# Fitting a minibinder to a bacterial DUF4440 protein

How does a small protein grip a surface where greasy side chains lie among charged ones? The target, a bacterial DUF4440 domain-containing protein, presents strands bearing valine, methionine and phenylalanine beside glutamate and arginine. A binder must shield the nonpolar groups from water without burying a charge unpaired.

Target sequence: MDLAQKSDAEILAVATPIMDNLMDASTAIDYERHTRDFTERARSVLSEESLQSICEHYQSTKGFFAKREFVAAFRRPDSVAIVWRQQFTKQPGEFVAELILVQQGGKYLVDHVMVF

Starting binder: GKDARNLSAFEMSALFREIVELAHGANSKKATKEEKEAAKNKIIQILKDNGFSDESINKVKKLLDKGDFSLKFLIIIRLVFWLYNPGPLFHVI

Computed backbone of the complex, before any changes:
Amino acid sequence: MDLAQKSDAEILAVATPIMDNLMDASTAIDYERHTRDFTERARSVLSEESLQSICEHYQSTKGFFAKREFVAAFRRPDSVAIVWRQQFTKQPGEFVAELILVQQGGKYLVDHVMVF
Amino acid sequence: GKDARNLSAFEMSALFREIVELAHGANSKKATKEEKEAAKNKIIQILKDNGFSDESINKVKKLLDKGDFSLKFLIIIRLVFWLYNPGPLFHVI
């Protein structure tokens, strides 16, 4: 069954552990673990140096990831975008956490991840 | 004129970051009515200057005319940008 045909609950069952890993690895500034499930496209836009710089900046200004609450999933034939409401420990307000998953070779891979 | 479809991933990421920072500033409880209006006008001008369609700009403008710089705006502006470049823009985490 393609990702686009799955329910929100089924999509979240796949996406939640992937996003947990992405955020835990980001907190630890662990490039290899953060990019573990990346597509080649996603890997091509993120260097270890860039990840280091990005993580140091958000940690100094926003703090660490706090509550993450599902908002919606948007479906394409070959991908799904999952959107959460995200909070941080230091900077107040709501942020958007976004994950785009694709299915390649029977695996679910991260084609894009961003908090804004 | 300029066409948003021809922007590089780097250029799209820079424009997106600028719009997001304006929205977070305007969504602050300390932001005045004048500051919110200035942020709205700047966001719209950025979209115009970079060749986004009138349709996309009008969708954004309808939200900003209501004073909405919050989560809903952030999601809509991300979807507008995704229309022009569905691949990865840049990495924030």

Every structure and every binding outcome here is a computational prediction, not an experimental measurement. All mutations are in the binder, and each mutant is built from and compared with the best design so far.

## H91Y and V92I

Q: In the binder's tail, H91 hydrogen-bonds to target H34 and the V113 backbone and touches L46 and V113, while V92 touches target M114. What do H91Y and V92I do?

A: The mutant scores above the start, and both mutations carry forward. Y91 keeps the H34 bond, loses the backbone bond and reaches target L51 and I54. I92 adds a backbone hydrogen bond with target V115. Binder I93 trades target M23 and V113 for I54 and Y58, and binder P88 leaves target V45. The tail probably sits better, though neither mutation can be credited alone.

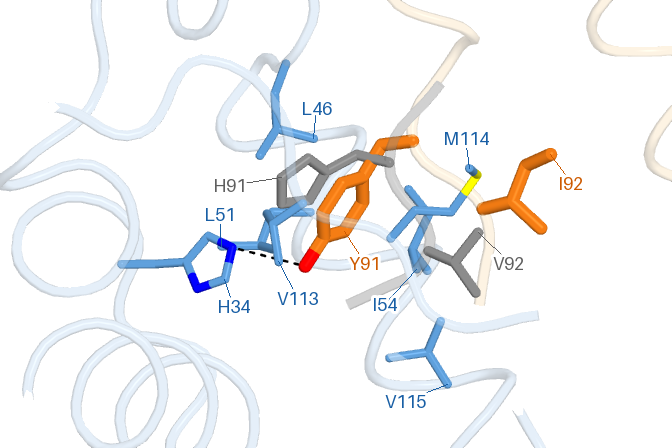
H91Y and V92I (old side chains gray, new orange) with target H34, L46, I54, M114 and V115 (blue). Only one of the repeated predictions is pictured each time, with dashes for its possible hydrogen bonds; only those that persist from model to model count as bonds in the text.

## W82L and Y91W

Q: Binder W82 rests on target R76, A81 and I100, and Y91 bonds to target H34. How do W82L and Y91W fare?

A: The calculation strongly disfavors them and finds no reliable bound arrangement. Leucine may cover too little, or tryptophan may crowd the tyrosine's site.

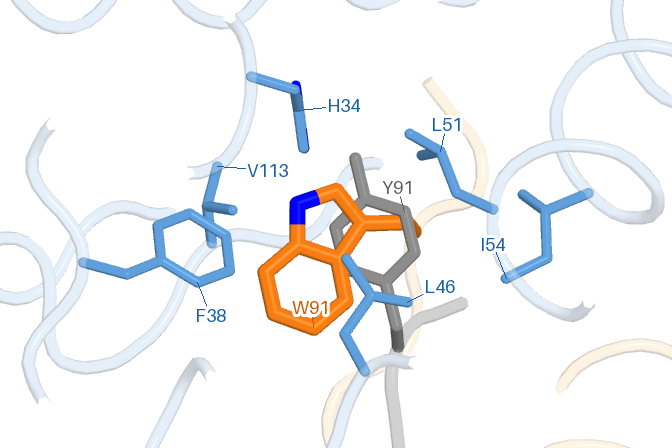
Y91W with target H34, L46, L51 and I54.

## V20M and L89Q

Q: Binder V20 touches target F116, while L89 grazes target H112 and M114. What follows from V20M and L89Q?

A: The mutant underperforms in silico. M20 still meets F116, but Q89 has no lasting contact. Losing even a marginal nonpolar contact may matter, although methionine could also be responsible.

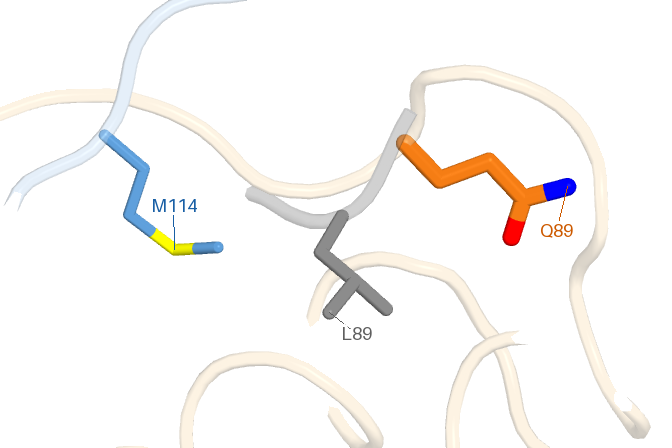
L89Q with target M114.

## L71E and R78H

Q: On the binder's fourth helix, L71 touches target R85 and V96. R78 lies against target M114 and F116, forms a salt bridge with E98 and hydrogen-bonds to H112. What about L71E with R78H?

A: It scores far below the best design so far, with no dependable placement. Histidine probably cannot replace the salt bridge, and glutamate would bring charge beside a valine.

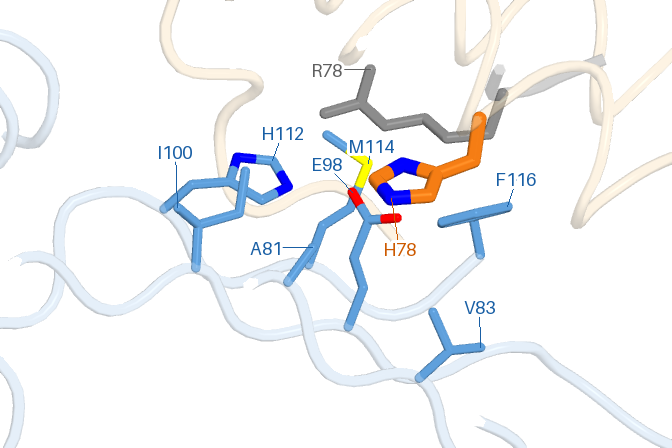
R78H with target E98, H112, M114 and F116.

## H24V and I93Y

Q: Binder H24 meets target F95, and the terminal I93 nestles among target I54, Y58, F88 and V115. What happens with H24V and I93Y?

A: The pair is heavily disfavored, and its docking is uncertain. Valine may miss F95, or tyrosine may overfill the terminal site.

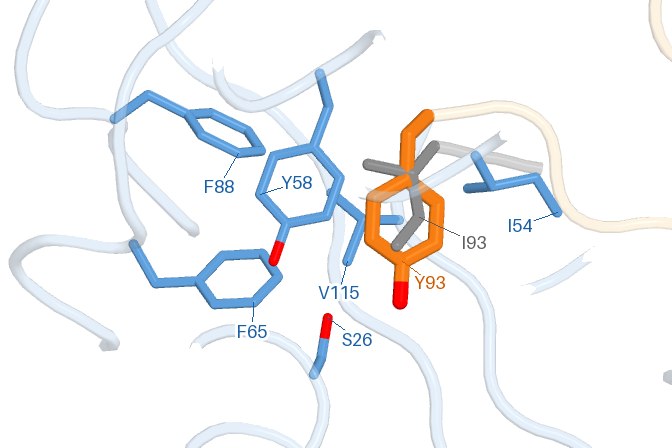
I93Y with target I54, Y58, F88 and V115.

## I75K and F90W

Q: Binder I75 covers target V83 and V96, and F90 touches target V45. How do I75K and F90W compare?

A: They underperform badly in silico, yielding no trustworthy complex. Burying lysine against valines is a likely cost, and tryptophan's share is unknown.

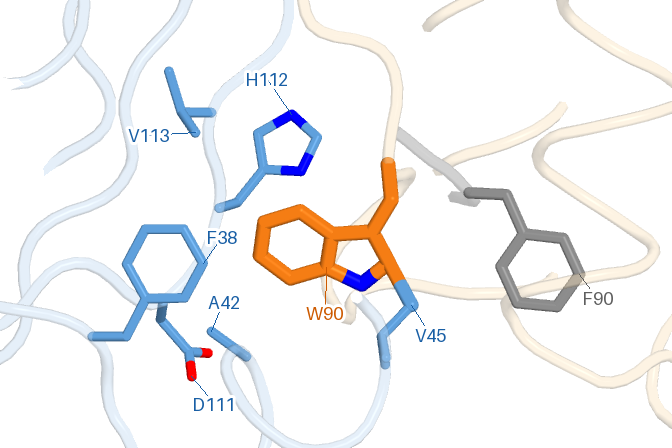
F90W with target F38, A42 and V45.

## H24F and L74F

Q: Binder H24 touches target F95, and L74 sits on target V96 and F116. What do the new rings of H24F and L74F bring?

A: The mutant scores far below the best design so far and cannot be placed reliably. Phenylalanine suits nonpolar neighbors chemically, but it may be too bulky at either position.

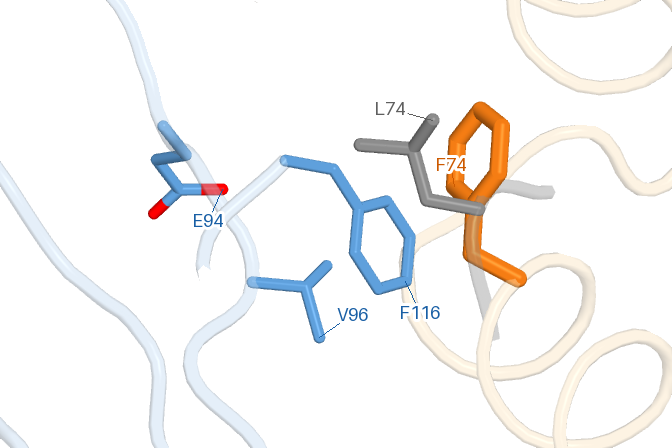
L74F with target E94, V96 and F116.

## H24K and I75N

Q: Suppose H24K replaces the ring beside target F95, and I75N replaces the isoleucine over target V83 and V96. What then?

A: The calculation strongly disfavors this mutant, leaving its position unresolved. Asparagine's amide would probably lack partners among valines, and lysine offers F95 no flat face.

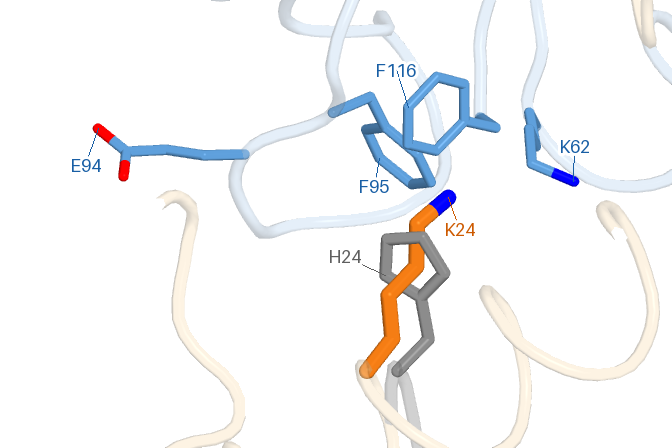
H24K with target K62, E94 and F95.

## F16R and L71F

Q: F16, on the binder's first helix, covers target M114 and F116, while L71 meets target R85 and V96. Where do F16R and L71F land?

A: They score far below the best design so far, without a convincing bound model. Arginine may bring charge into a greasy patch, and phenylalanine may crowd position 71.

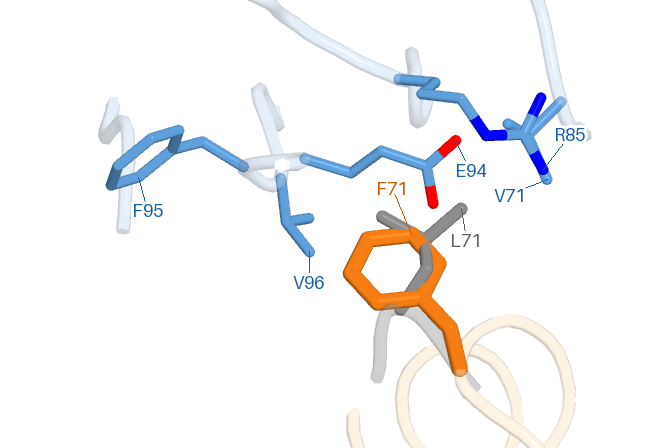
L71F with target R85, E94 and V96.

## L74A

Q: Binder L74 lies against target V96 and F116. What does L74A do by itself?

A: It greatly underperforms in silico, and no clear docking emerges. This isolates position 74: alanine probably leaves a gap that leucine filled.

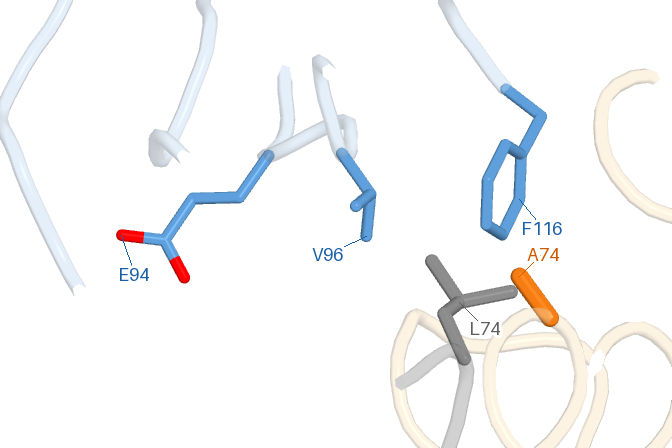
L74A with target E94, V96 and F116.

## H24N

Q: Binder H24 leans on target F95. How does H24N, which keeps a polar side chain, fare?

A: It is strongly disfavored, with no credible placement. Asparagine can mimic some of histidine's hydrogen bonding, so the ring's shape may matter. The earlier phenylalanine came with another mutation and cannot settle this.

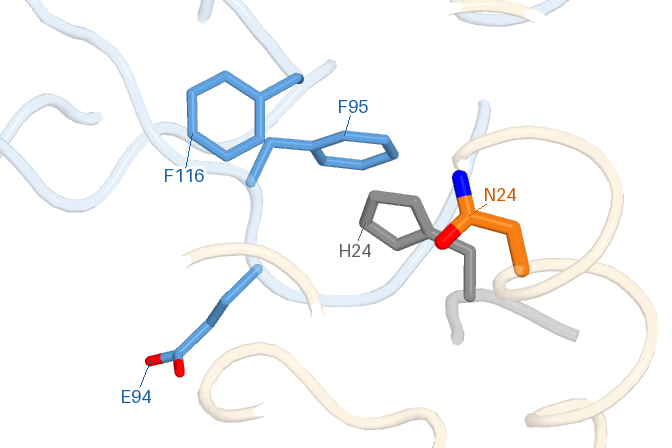
H24N with target E94, F95 and F116.

## V20M and I92L

Q: Binder V20 contacts target F116, and I92 touches target M114 while bonding to the V115 backbone. What comes of V20M with I92L?

A: The mutant scores far below the best design so far, and its binding geometry is uncertain. Both mutants containing V20M lose ground, hinting at limited room there, but neither isolates it.

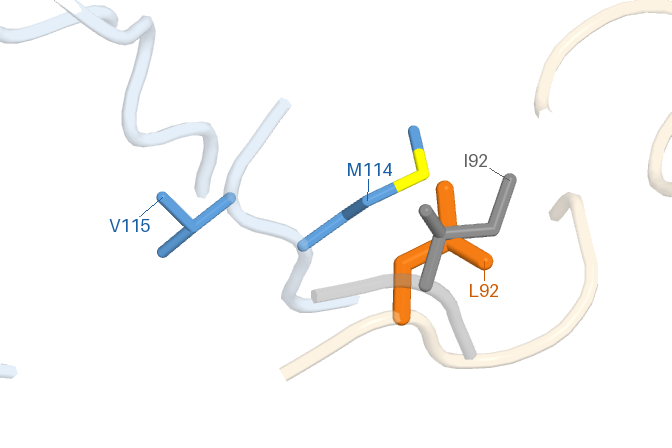
I92L with target M114 and V115.

## R78I and P86E

Q: Binder R78 pairs with target E98, and P86 only brushes target R76. What do R78I and P86E change?

A: The calculation disfavors them by a wide margin and supports no particular docking. Isoleucine, like histidine earlier, lacks arginine's reach and steady charge, a plausible cause. Removing proline may also loosen the loop.

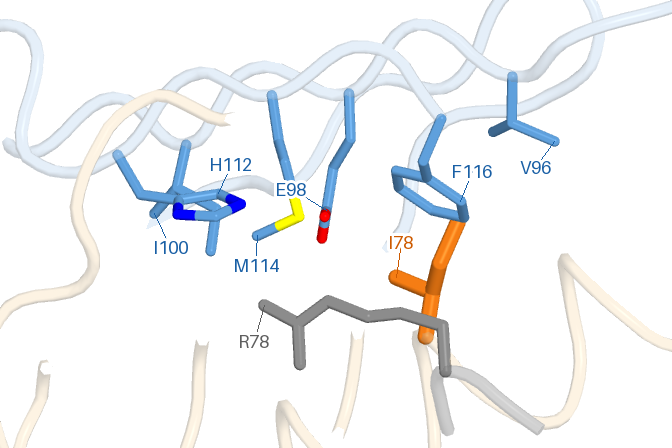
R78I with target E98, H112, M114 and F116.

## F16V and L71V

Q: Binder F16 meets target M114 and F116, and L71 meets target R85 and V96. What if F16V and L71V shorten both?

A: The mutant underperforms severely in silico, with no reliable complex. Valine is still nonpolar but may fall short of the target at either position.

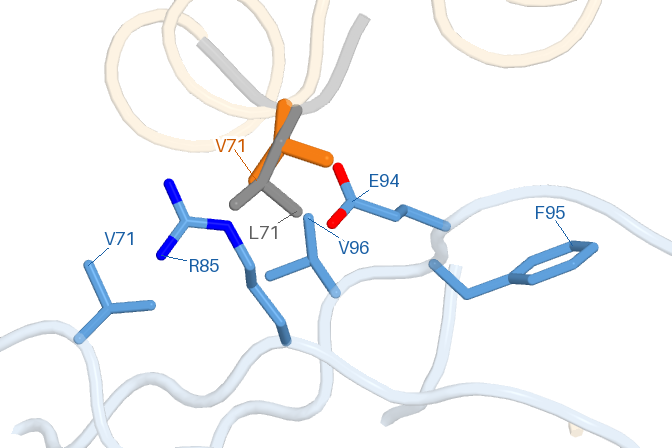
L71V with target R85, E94 and V96.

## I92M

Q: Binder I92 touches target M114 and shares a backbone hydrogen bond with V115. How does I92M score?

A: It comes out about level, so isoleucine stays. M92 keeps those interactions and also reaches target F116. The backbone bond may matter more here than extra side-chain contact.

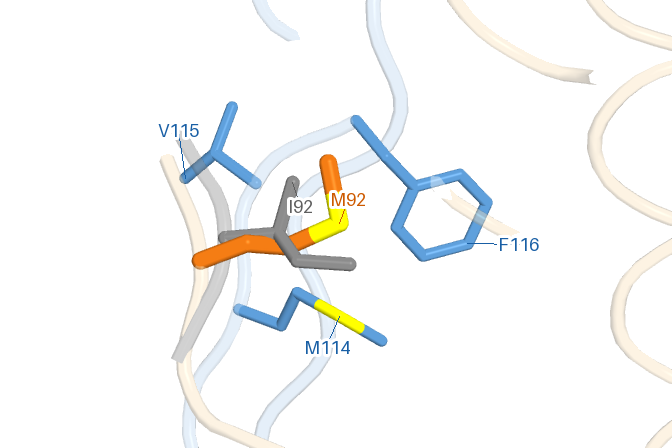
I92M with target M114, V115 and F116.

## F16I and V20L

Q: Binder F16 and V20 both touch target F116, and F16 also covers M114. What results from F16I with V20L?

A: The pair scores far below the best design so far and lacks a dependable bound structure. Both replacements are nonpolar, so shape appears to count in this patch.

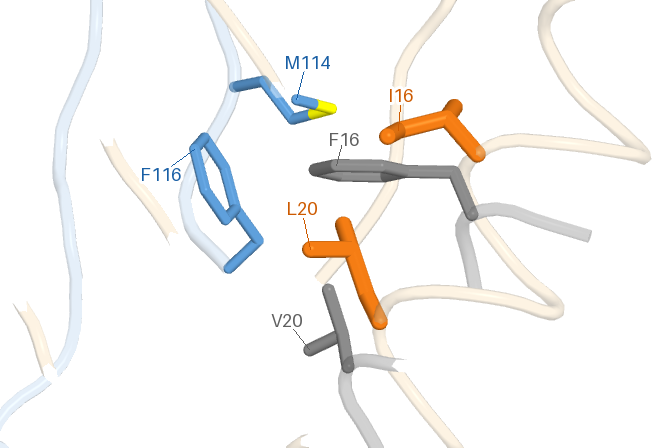
F16I and V20L with target M114 and F116.

## L71I

Q: Binder L71 rests on target R85 and V96. What happens when L71I moves the side chain's branch?

A: The mutant outperforms the best design so far in silico and replaces it. I71 keeps both neighbors and adds target E94, suggesting a better fit at the same size. Earlier replacements here changed size or charge, but each came with a second mutation.

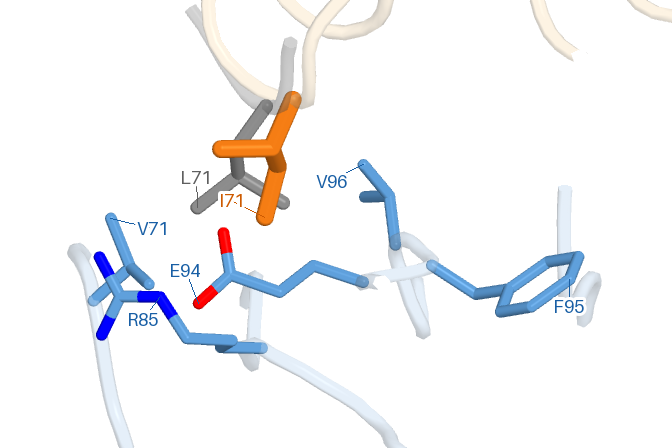
L71I with target R85, E94 and V96.

## T32S and N85F

Q: Binder loop residues T32 and N85 make no persistent contact with the target. What do T32S and N85F do?

A: The calculation favors them, and both are kept. Neither new residue settles against the target. Elsewhere, binder I75 gains target F74, while binder I92 loses target M114. The contacts do not clearly explain the gain.

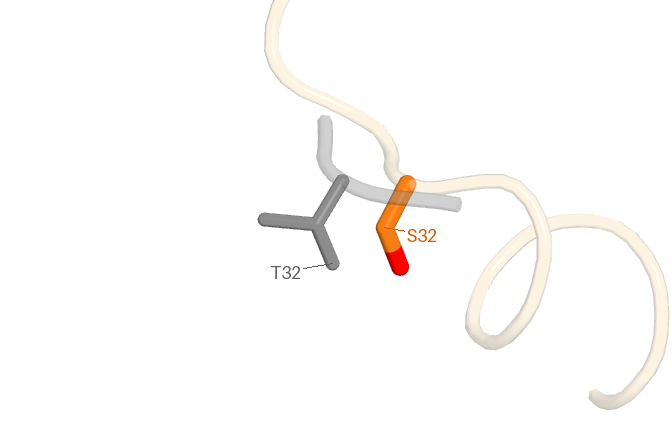
T32S, with no target residue near enough to draw.

## The resulting design

The overall best carries T32S, L71I, N85F, H91Y and V92I. It scores far above the start, and its interface is predicted with confidence.

Final binder: GKDARNLSAFEMSALFREIVELAHGANSKKASKEEKEAAKNKIIQILKDNGFSDESINKVKKLLDKGDFSIKFLIIIRLVFWLYFPGPLFYII

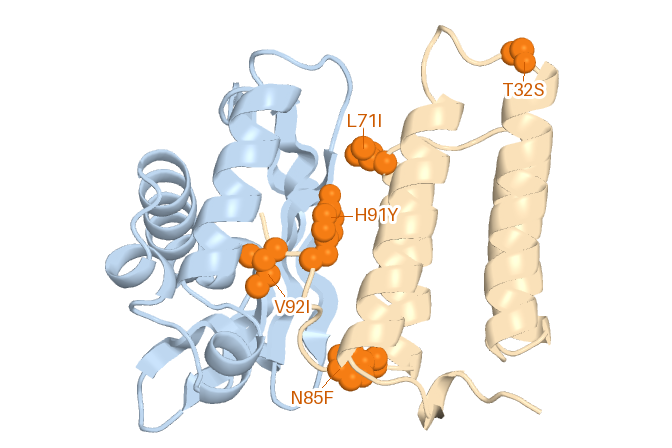
The final complex, with the target pale blue, the binder pale orange and side chains changed from the start as orange spheres.

## What this target wants

The predictions favor closely fitted side chains over the target's strands. On the binder's first helix, that means aromatic F16 and small V20 against target F116, and histidine at 24 against target F95. On the fourth helix, they favor aliphatic I71, L74 and I75 around target V96, broad W82 over target R76, A81 and I100, and long, positive R78 paired with target E98.

In the tail, Y91 and I92 are favored as a pair, and methionine is tolerated at 92. In the final model, however, the tail's contacts come from P88, L89, F90 and I93, with nonpolar I93 against target Y58, F65 and V115.

The clearest changes to avoid are L74A and H24N, each strongly disfavored on its own by the calculation. Paired mutations argue more tentatively against removing the salt bridge, placing polar groups on the nonpolar patch, or resizing the side chains that cover it.